# Tuning a nanobody against a bacterial nucleotidyltransferase domain

The target is a bacterial nucleotidyltransferase domain-containing protein. The site studied here spans two helical stretches and nearby loops, mixing charged side chains with small hydrophobic patches.

Target sequence: MIDLDEKHFEQIRSILEAIVPGARVLAFGSRVSGKAGKYSDLDLAVDAGRKLSLSELGRLKEAFSESDLPFLVDVIDWNDTEDYFRRIIAAKAVEIRSPTGLKHVSSSG

Starting nanobody (VHH): QVQLQESGGGLVQPGGSLRLSCAASGTLSNILLMGWYRQAPGKERELVASIMRGGSTNYAESVEGRFTISRDNVKNTLYLQMNSLKPEDTAMYYCRDIVGGSWGQGTQVTVSS

Every structure and binding effect described here is computed, and none is measured. Residues are numbered sequentially along each chain, without an antibody numbering scheme. All substitutions are in the binder, and each step is made on the running best and compared with it.

At the start, the binder's CDR1 lies against target A18, I19 and the helix carrying E62, A63 and E66. CDR2 reaches target R59, E62 and the C-terminal loop, while CDR3 meets E10, Q11, S14 and their neighbours.

## Step 1: L33I + G54D

L33I + G54D scores above the starting design in the prediction. In CDR1, isoleucine rests on target A18 and I19, just as leucine does. In CDR2, glycine has no lasting contact, whereas aspartate forms a salt bridge with target R59. That charge pair is a plausible source of the gain, though the substitutions are not separated here. Both enter the running best.

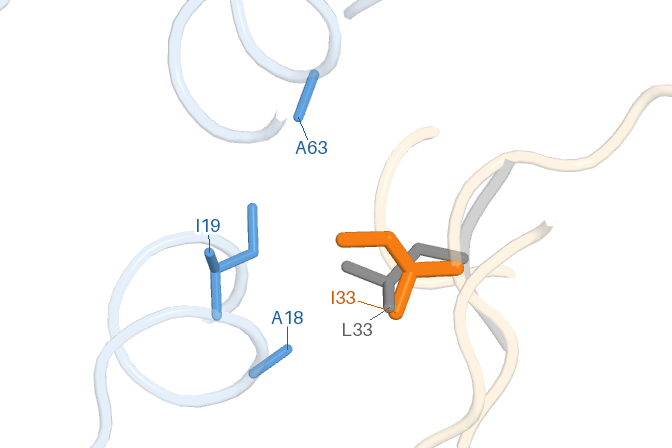
L33I near target A18, I19 and A63, with the old side chain gray, the new one orange and target residues blue. Each close-up shows one of several predicted models, with close polar atoms joined by dashes; some don't hold up in repeat predictions, and the text doesn't count them.

## Step 2: Y59N + G101S

Y59N + G101S brings a predicted gain. Binder position 59, in CDR2, only brushes the target's C-terminal loop, at K103 and V105 before and at L102 and K103 after. In CDR3, glycine 101 grazes target Q11, while serine's hydroxyl allows a hydrogen bond to it. Either change could contribute, and both are kept.

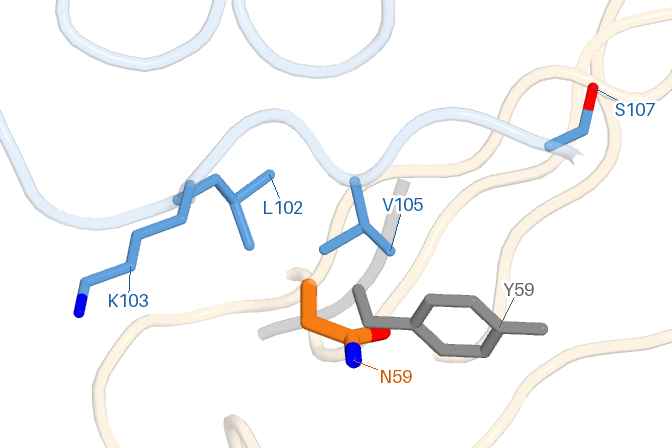
Y59N beside target L102, K103, V105 and S107.

## Step 3: R53Y

With R53Y, predicted affinity is lower. This CDR2 arginine forms a salt bridge with target E62, and tyrosine finds no stable contact in its place. The lost charge pair may matter, but so may putting a bulky aromatic ring beside an acidic surface. The running best keeps R53.

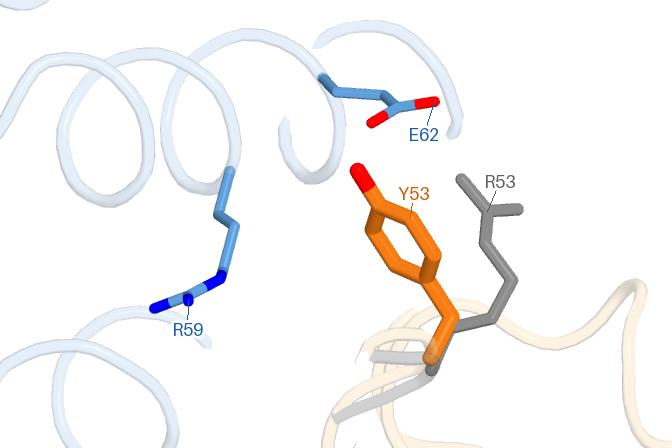
R53Y with target R59 and E62.

## Step 4: D54G + N59Y

D54G + N59Y comes out behind in the prediction. Restoring glycine removes the salt bridge to target R59, while tyrosine trades asparagine's faint contacts for packing on target V105. Binder L32 also shifts from target E66 to A63. The result fits a useful role for D54, without isolating it, and neither reversal is kept.

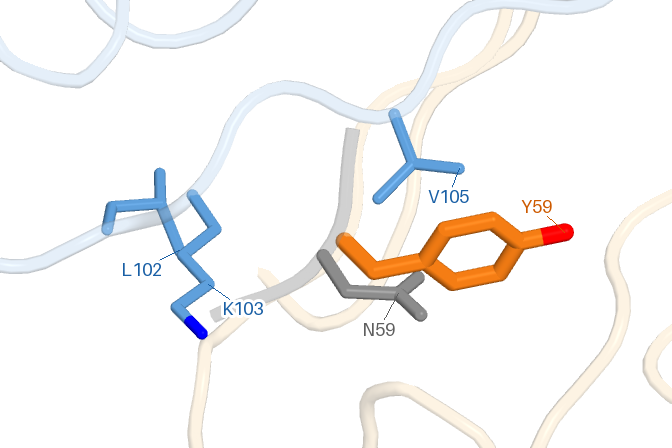
N59Y alongside target L102, K103 and V105.

## Step 5: L32I + R53K

L32I + R53K leaves predicted affinity about the same. In CDR1, isoleucine keeps leucine's packing against target E62 and E66 and adds A63. Lysine 53 retains a positive charge but only skims target E62, where arginine makes a salt bridge. The pair is tolerated, but the running best stays as it is.

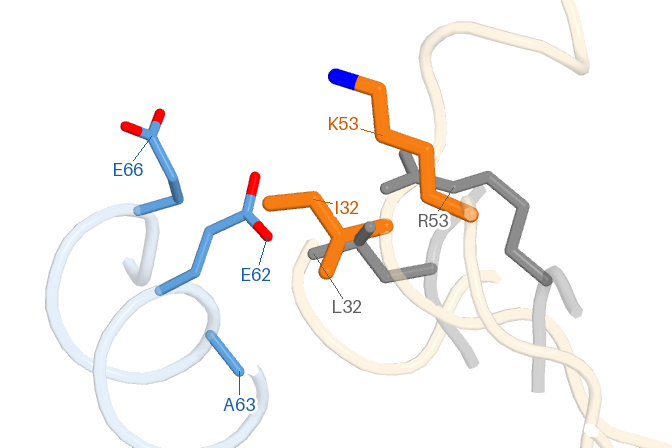
L32I + R53K with target E62, A63 and E66.

## Step 6: R53K

R53K alone scores level with the running best in the prediction. Lysine holds no steady contact, so the salt bridge to target E62 disappears at no evident cost. This suggests that tyrosine's loss in step 3 involves more than the missing bridge. R53 stays.

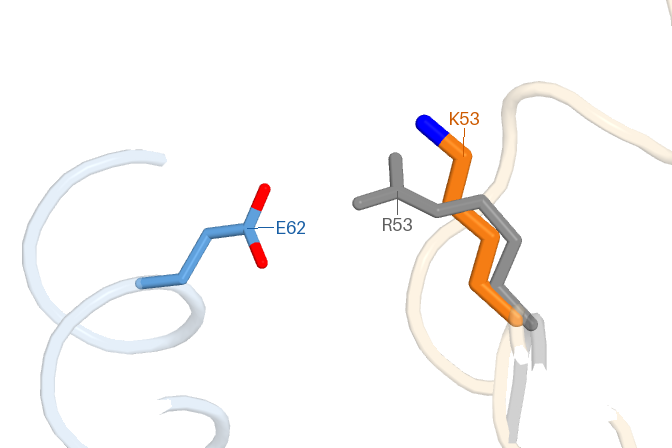
R53K next to target E62.

## Step 7: S50R

For S50R, the predicted effect is positive. Both serine and arginine at this CDR2 position touch target A18 and hydrogen bond to its backbone. Arginine also lies near target R59, a normally unfavorable meeting of like charges.

Around it, binder N58 moves its hydrogen bond from the backbone of target A18 to that of K103, and binder S56 lets go of target R59. The longer side chain may help by resettling CDR2, since its own contacts do not explain the gain. R50 joins the running best.

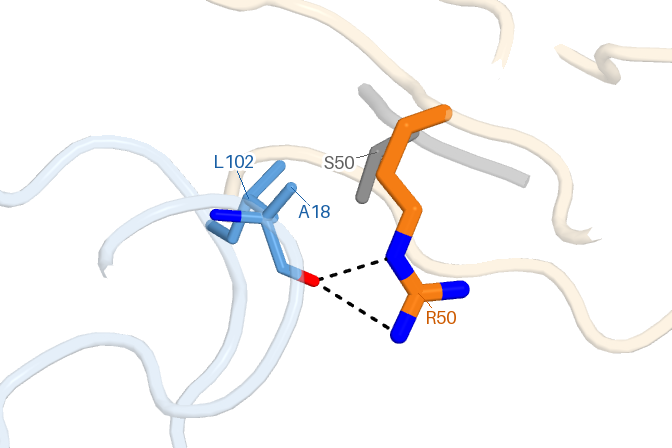
S50R near target A18 and L102.

## Step 8: I33L + R50S

I33L + R50S produces a large predicted loss. Both restored residues keep their contacts, position 33 with target A18 and I19 and position 50 with A18. The difference lies nearby: binder L47 leaves target L102, and binder N58 and N59 lose their hydrogen bonds to the K103 backbone, with N58 returning to A18.

This supports the idea that R50 helps seat the binder against the C-terminal loop, although I33L may share in the loss. I33 and R50 remain.

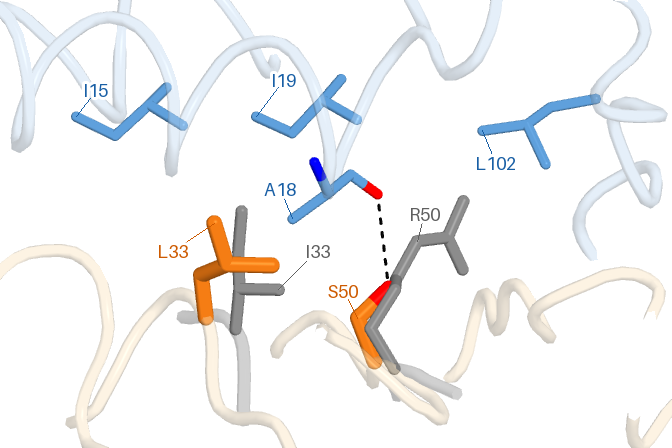
I33L + R50S with target I15, A18, I19 and L102.

## Step 9: L32D

L32D scores below the running best in the prediction. Leucine lies against target E62 and E66, whose side chains offer nonpolar stems despite their charged tips. Aspartate gives up that packing and brings a negative charge close to E66. Repulsion and lost packing probably both contribute, and L32 is retained.

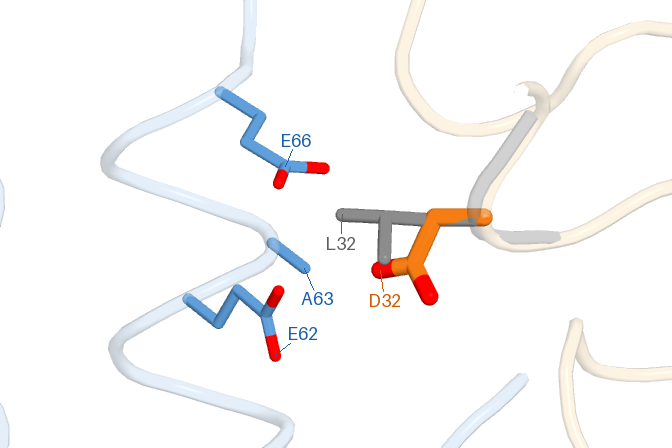
L32D facing target E62, A63 and E66.

## Step 10: D54Q

Predicted affinity is far lower with D54Q. Aspartate pairs with target R59, whereas glutamine is longer and uncharged. The variant cannot be placed reliably on the target, so its contacts are unknown. Together with step 4, this suggests that the negative charge matters here, and D54 stays.

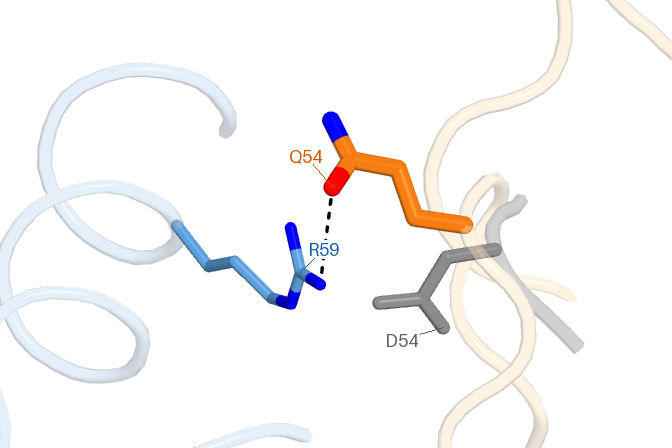
D54Q beside target R59.

## Step 11: G100K

G100K comes out ahead in the prediction. Glycine at this CDR3 position makes only glancing contact with target Q11. Lysine reaches the end of the acidic helix and the loop beyond, hydrogen bonding to the backbone of target E66 and forming a salt bridge with D68. A long, positive side chain appears well suited to this spot, and K100 is carried forward.

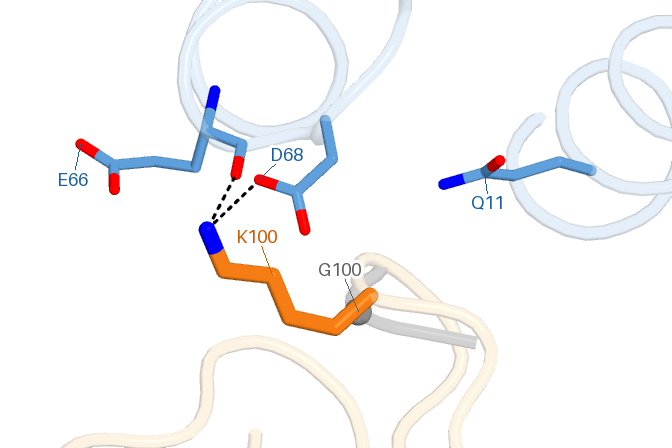
G100K with target Q11, E66 and D68.

## Step 12: N58D + V99M

The predicted effect of N58D + V99M is strongly negative. Aspartate lacks asparagine's amide donor, and position 58 exchanges its hydrogen bond to the target K103 backbone for packing on L102.

In CDR3, methionine keeps valine's contacts with target Q11 and A63 and adds a backbone hydrogen bond to D68, but leaves E66 and S67. Binder K100 also loses its salt bridge to D68. With both loops disturbed, the loss cannot be assigned to either substitution, and both are dropped.

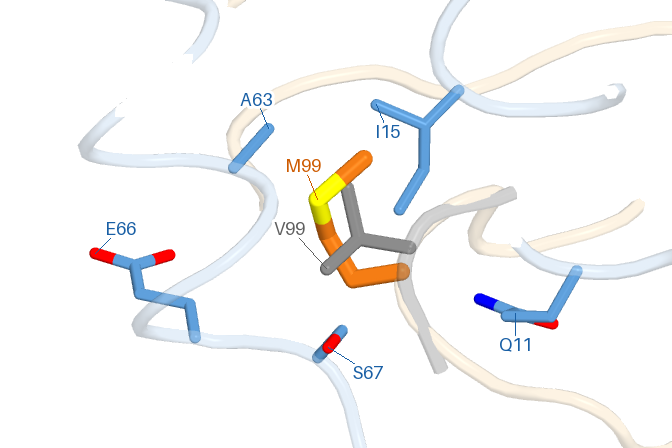
V99M among target Q11, I15, A63, E66 and S67.

## Step 13: R96H

R96H gives a predicted loss. This CDR3 arginine forms a salt bridge with target E10 and a hydrogen bond with S14. Histidine, shorter and mostly neutral, sustains no contact with the target. The position seems to need reach and positive charge, so R96 remains.

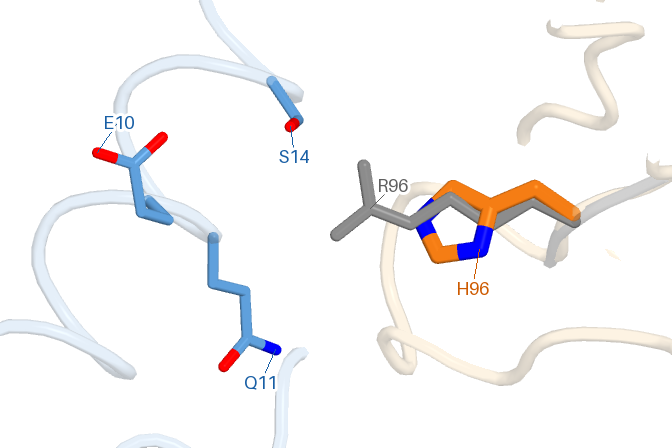
R96H near target E10, Q11 and S14.

## Step 14: S101V

S101V falls far behind in the prediction. By now, binder S101 simply rests against target Q11. Valine keeps that contact and adds packing and a backbone hydrogen bond with target D68.

Elsewhere in CDR3, new hydrogen bonds to Q11 appear, but binder R96 loses its salt bridge to target E10 and binder I98 leaves target I15. The branched side chain may shift the loop, so added contacts need not mean a better design. Serine is kept.

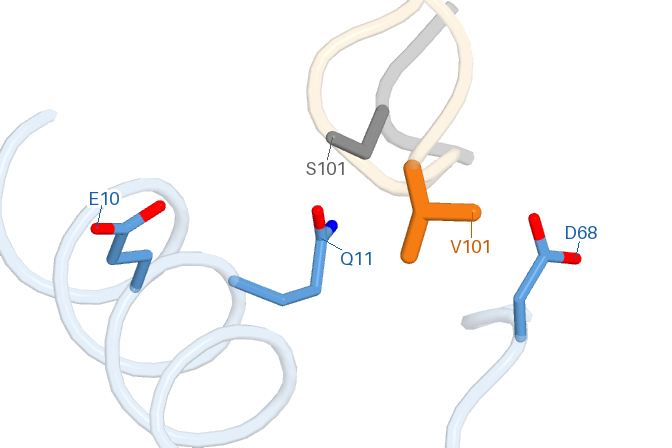
S101V with target E10, Q11 and D68.

## Step 15: I33T + N58I

I33T + N58I scores far below the running best in the prediction. Threonine puts a polar group where isoleucine covers target A18 and I19, and isoleucine 58 cannot make asparagine's side-chain hydrogen bond to the target K103 backbone. No dependable model of the complex emerges, leaving the cause open. Neither change is adopted.

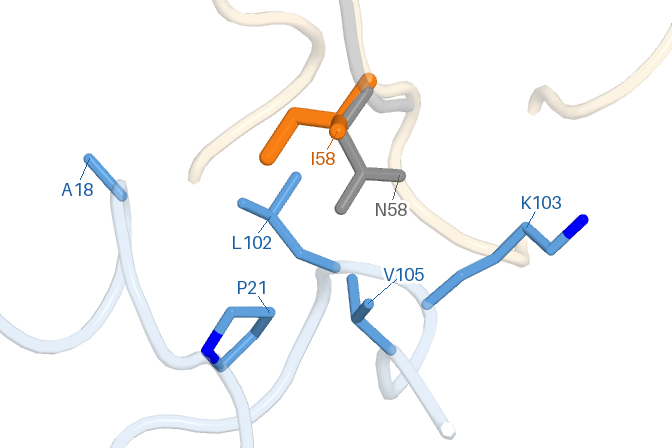
N58I laid onto the earlier design's pose, with target A18, P21, L102, K103 and V105.

## Step 16: R53H + N58I

R53H + N58I is roughly neutral in the prediction. Histidine loses the salt bridge to target E62 and makes no steady contact. Isoleucine replaces the hydrogen bond to target K103 with packing on P21, L102 and H104, which may compensate.

Because N58I is tolerated here, I33T becomes the likelier cause of the loss in step 15, although it is never tested alone. The running best is unchanged.

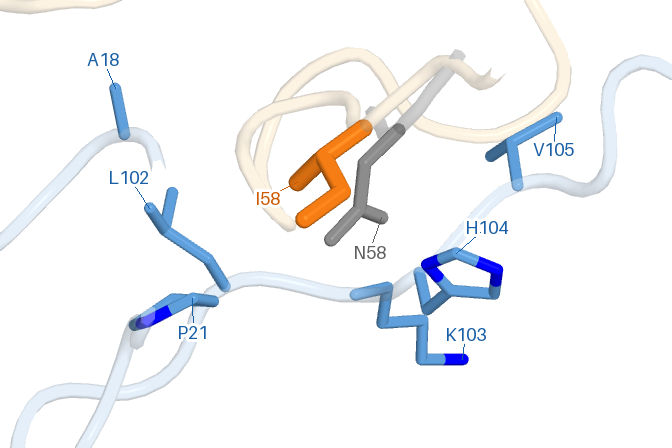
N58I with target A18, P21, L102, K103, H104 and V105.

## Step 17: L32V

L32V makes little difference to predicted affinity. The shorter valine keeps leucine's contact with target E66 but no longer packs against E62. Taken with the isoleucine and aspartate variants, this suggests that nonpolar character matters more than exact size. L32 stays in place.

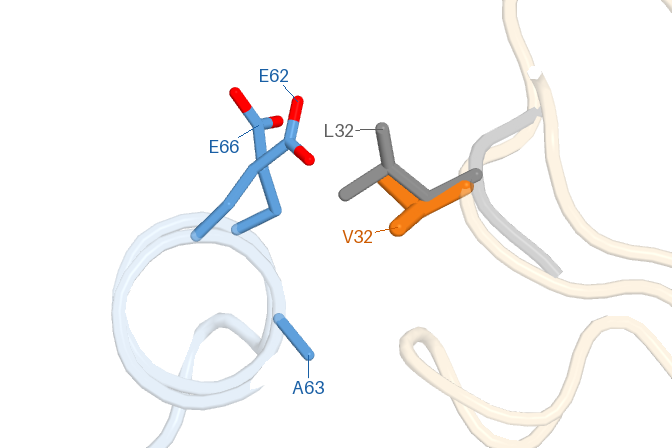
L32V beside target E62, A63 and E66.

## Step 18: N58R

With N58R comes a large predicted loss. Asparagine hydrogen bonds to the target K103 backbone, while the arginine variant has no trustworthy pose from which to read contacts. Since isoleucine can do without that bond, arginine's length or its charge near K103 may be the problem. N58 is retained.

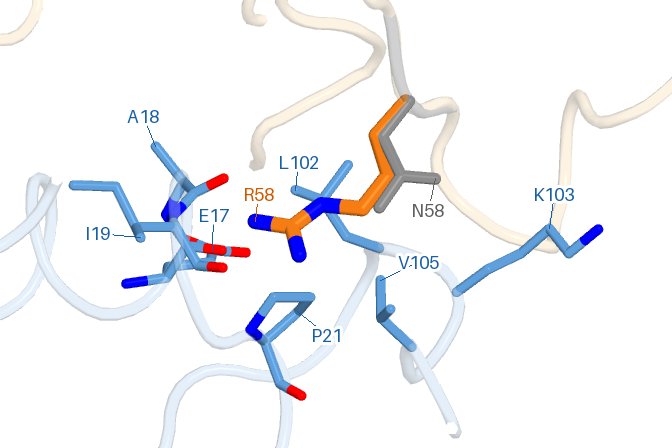
N58R laid onto the earlier design's pose, with target E17, A18, I19, P21, L102, K103 and V105.

## Step 19: V99L + K100Q

For V99L + K100Q, predicted affinity is lower. Leucine keeps valine's contacts and adds packing on target I15 and a backbone hydrogen bond with D68. Glutamine only grazes the target, giving up lysine's salt bridge to D68 and hydrogen bond to E66. Binder R96 also loses its bridge to target E10. The lost charge pairs may outweigh the extra packing, but the substitutions are not separated, and neither is kept.

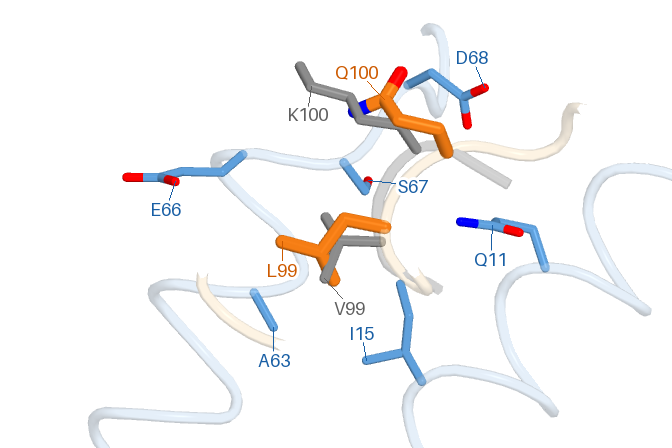
V99L + K100Q with target Q11, I15, A63, E66, S67 and D68.

## The resulting design

The overall best is the design from step 11, carrying L33I + S50R + G54D + Y59N + G100K + G101S. It scores far above the start in the prediction, and its interface is modelled with confidence.

Final sequence: QVQLQESGGGLVQPGGSLRLSCAASGTLSNILIMGWYRQAPGKERELVARIMRDGSTNNAESVEGRFTISRDNVKNTLYLQMNSLKPEDTAMYYCRDIVKSSWGQGTQVTVSS

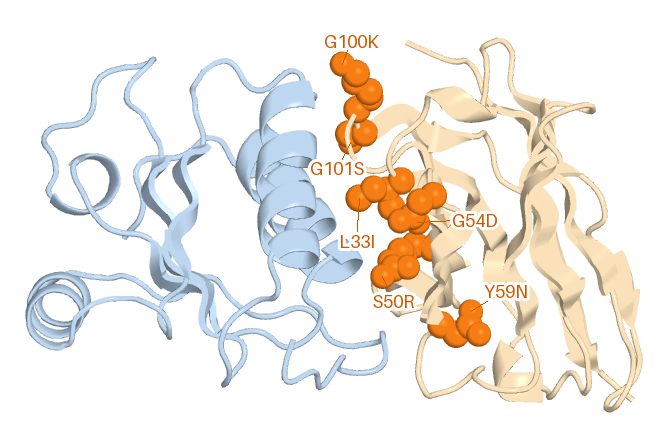
The whole final complex, with the target pale blue, the binder pale orange and side chains that differ from the start as orange spheres.

## What this target wants from a binder

The predictions favor matched charges around a hydrophobic center. Binder D54 meets target R59, while the long, positive side chains of binder R96 and K100 reach target E10 and D68. Between them, binder I33, I98 and V99 cover target I15, A18, I19 and A63. The predictions also favor arginine at binder position 50, perhaps because it helps seat CDR2 against the target's C-terminal loop, and a small residue such as serine at binder position 101.

Other binder positions allow more freedom. Position 32 accepts leucine, isoleucine or valine, and position 53 can take lysine without its salt bridge. Position 58 accommodates asparagine or, in one pairing, isoleucine.

In the binder, the predictions argue against aspartate at 32, tyrosine at 53, arginine at 58, valine at 101 and removing the charge at 54 or 96. Threonine at 33, aspartate at 58, larger residues at 99 and glutamine at 100 are also suspect, though each appears only in a pair. Above all, the predictions favor changes that preserve the salt bridges to target E10, R59 and D68.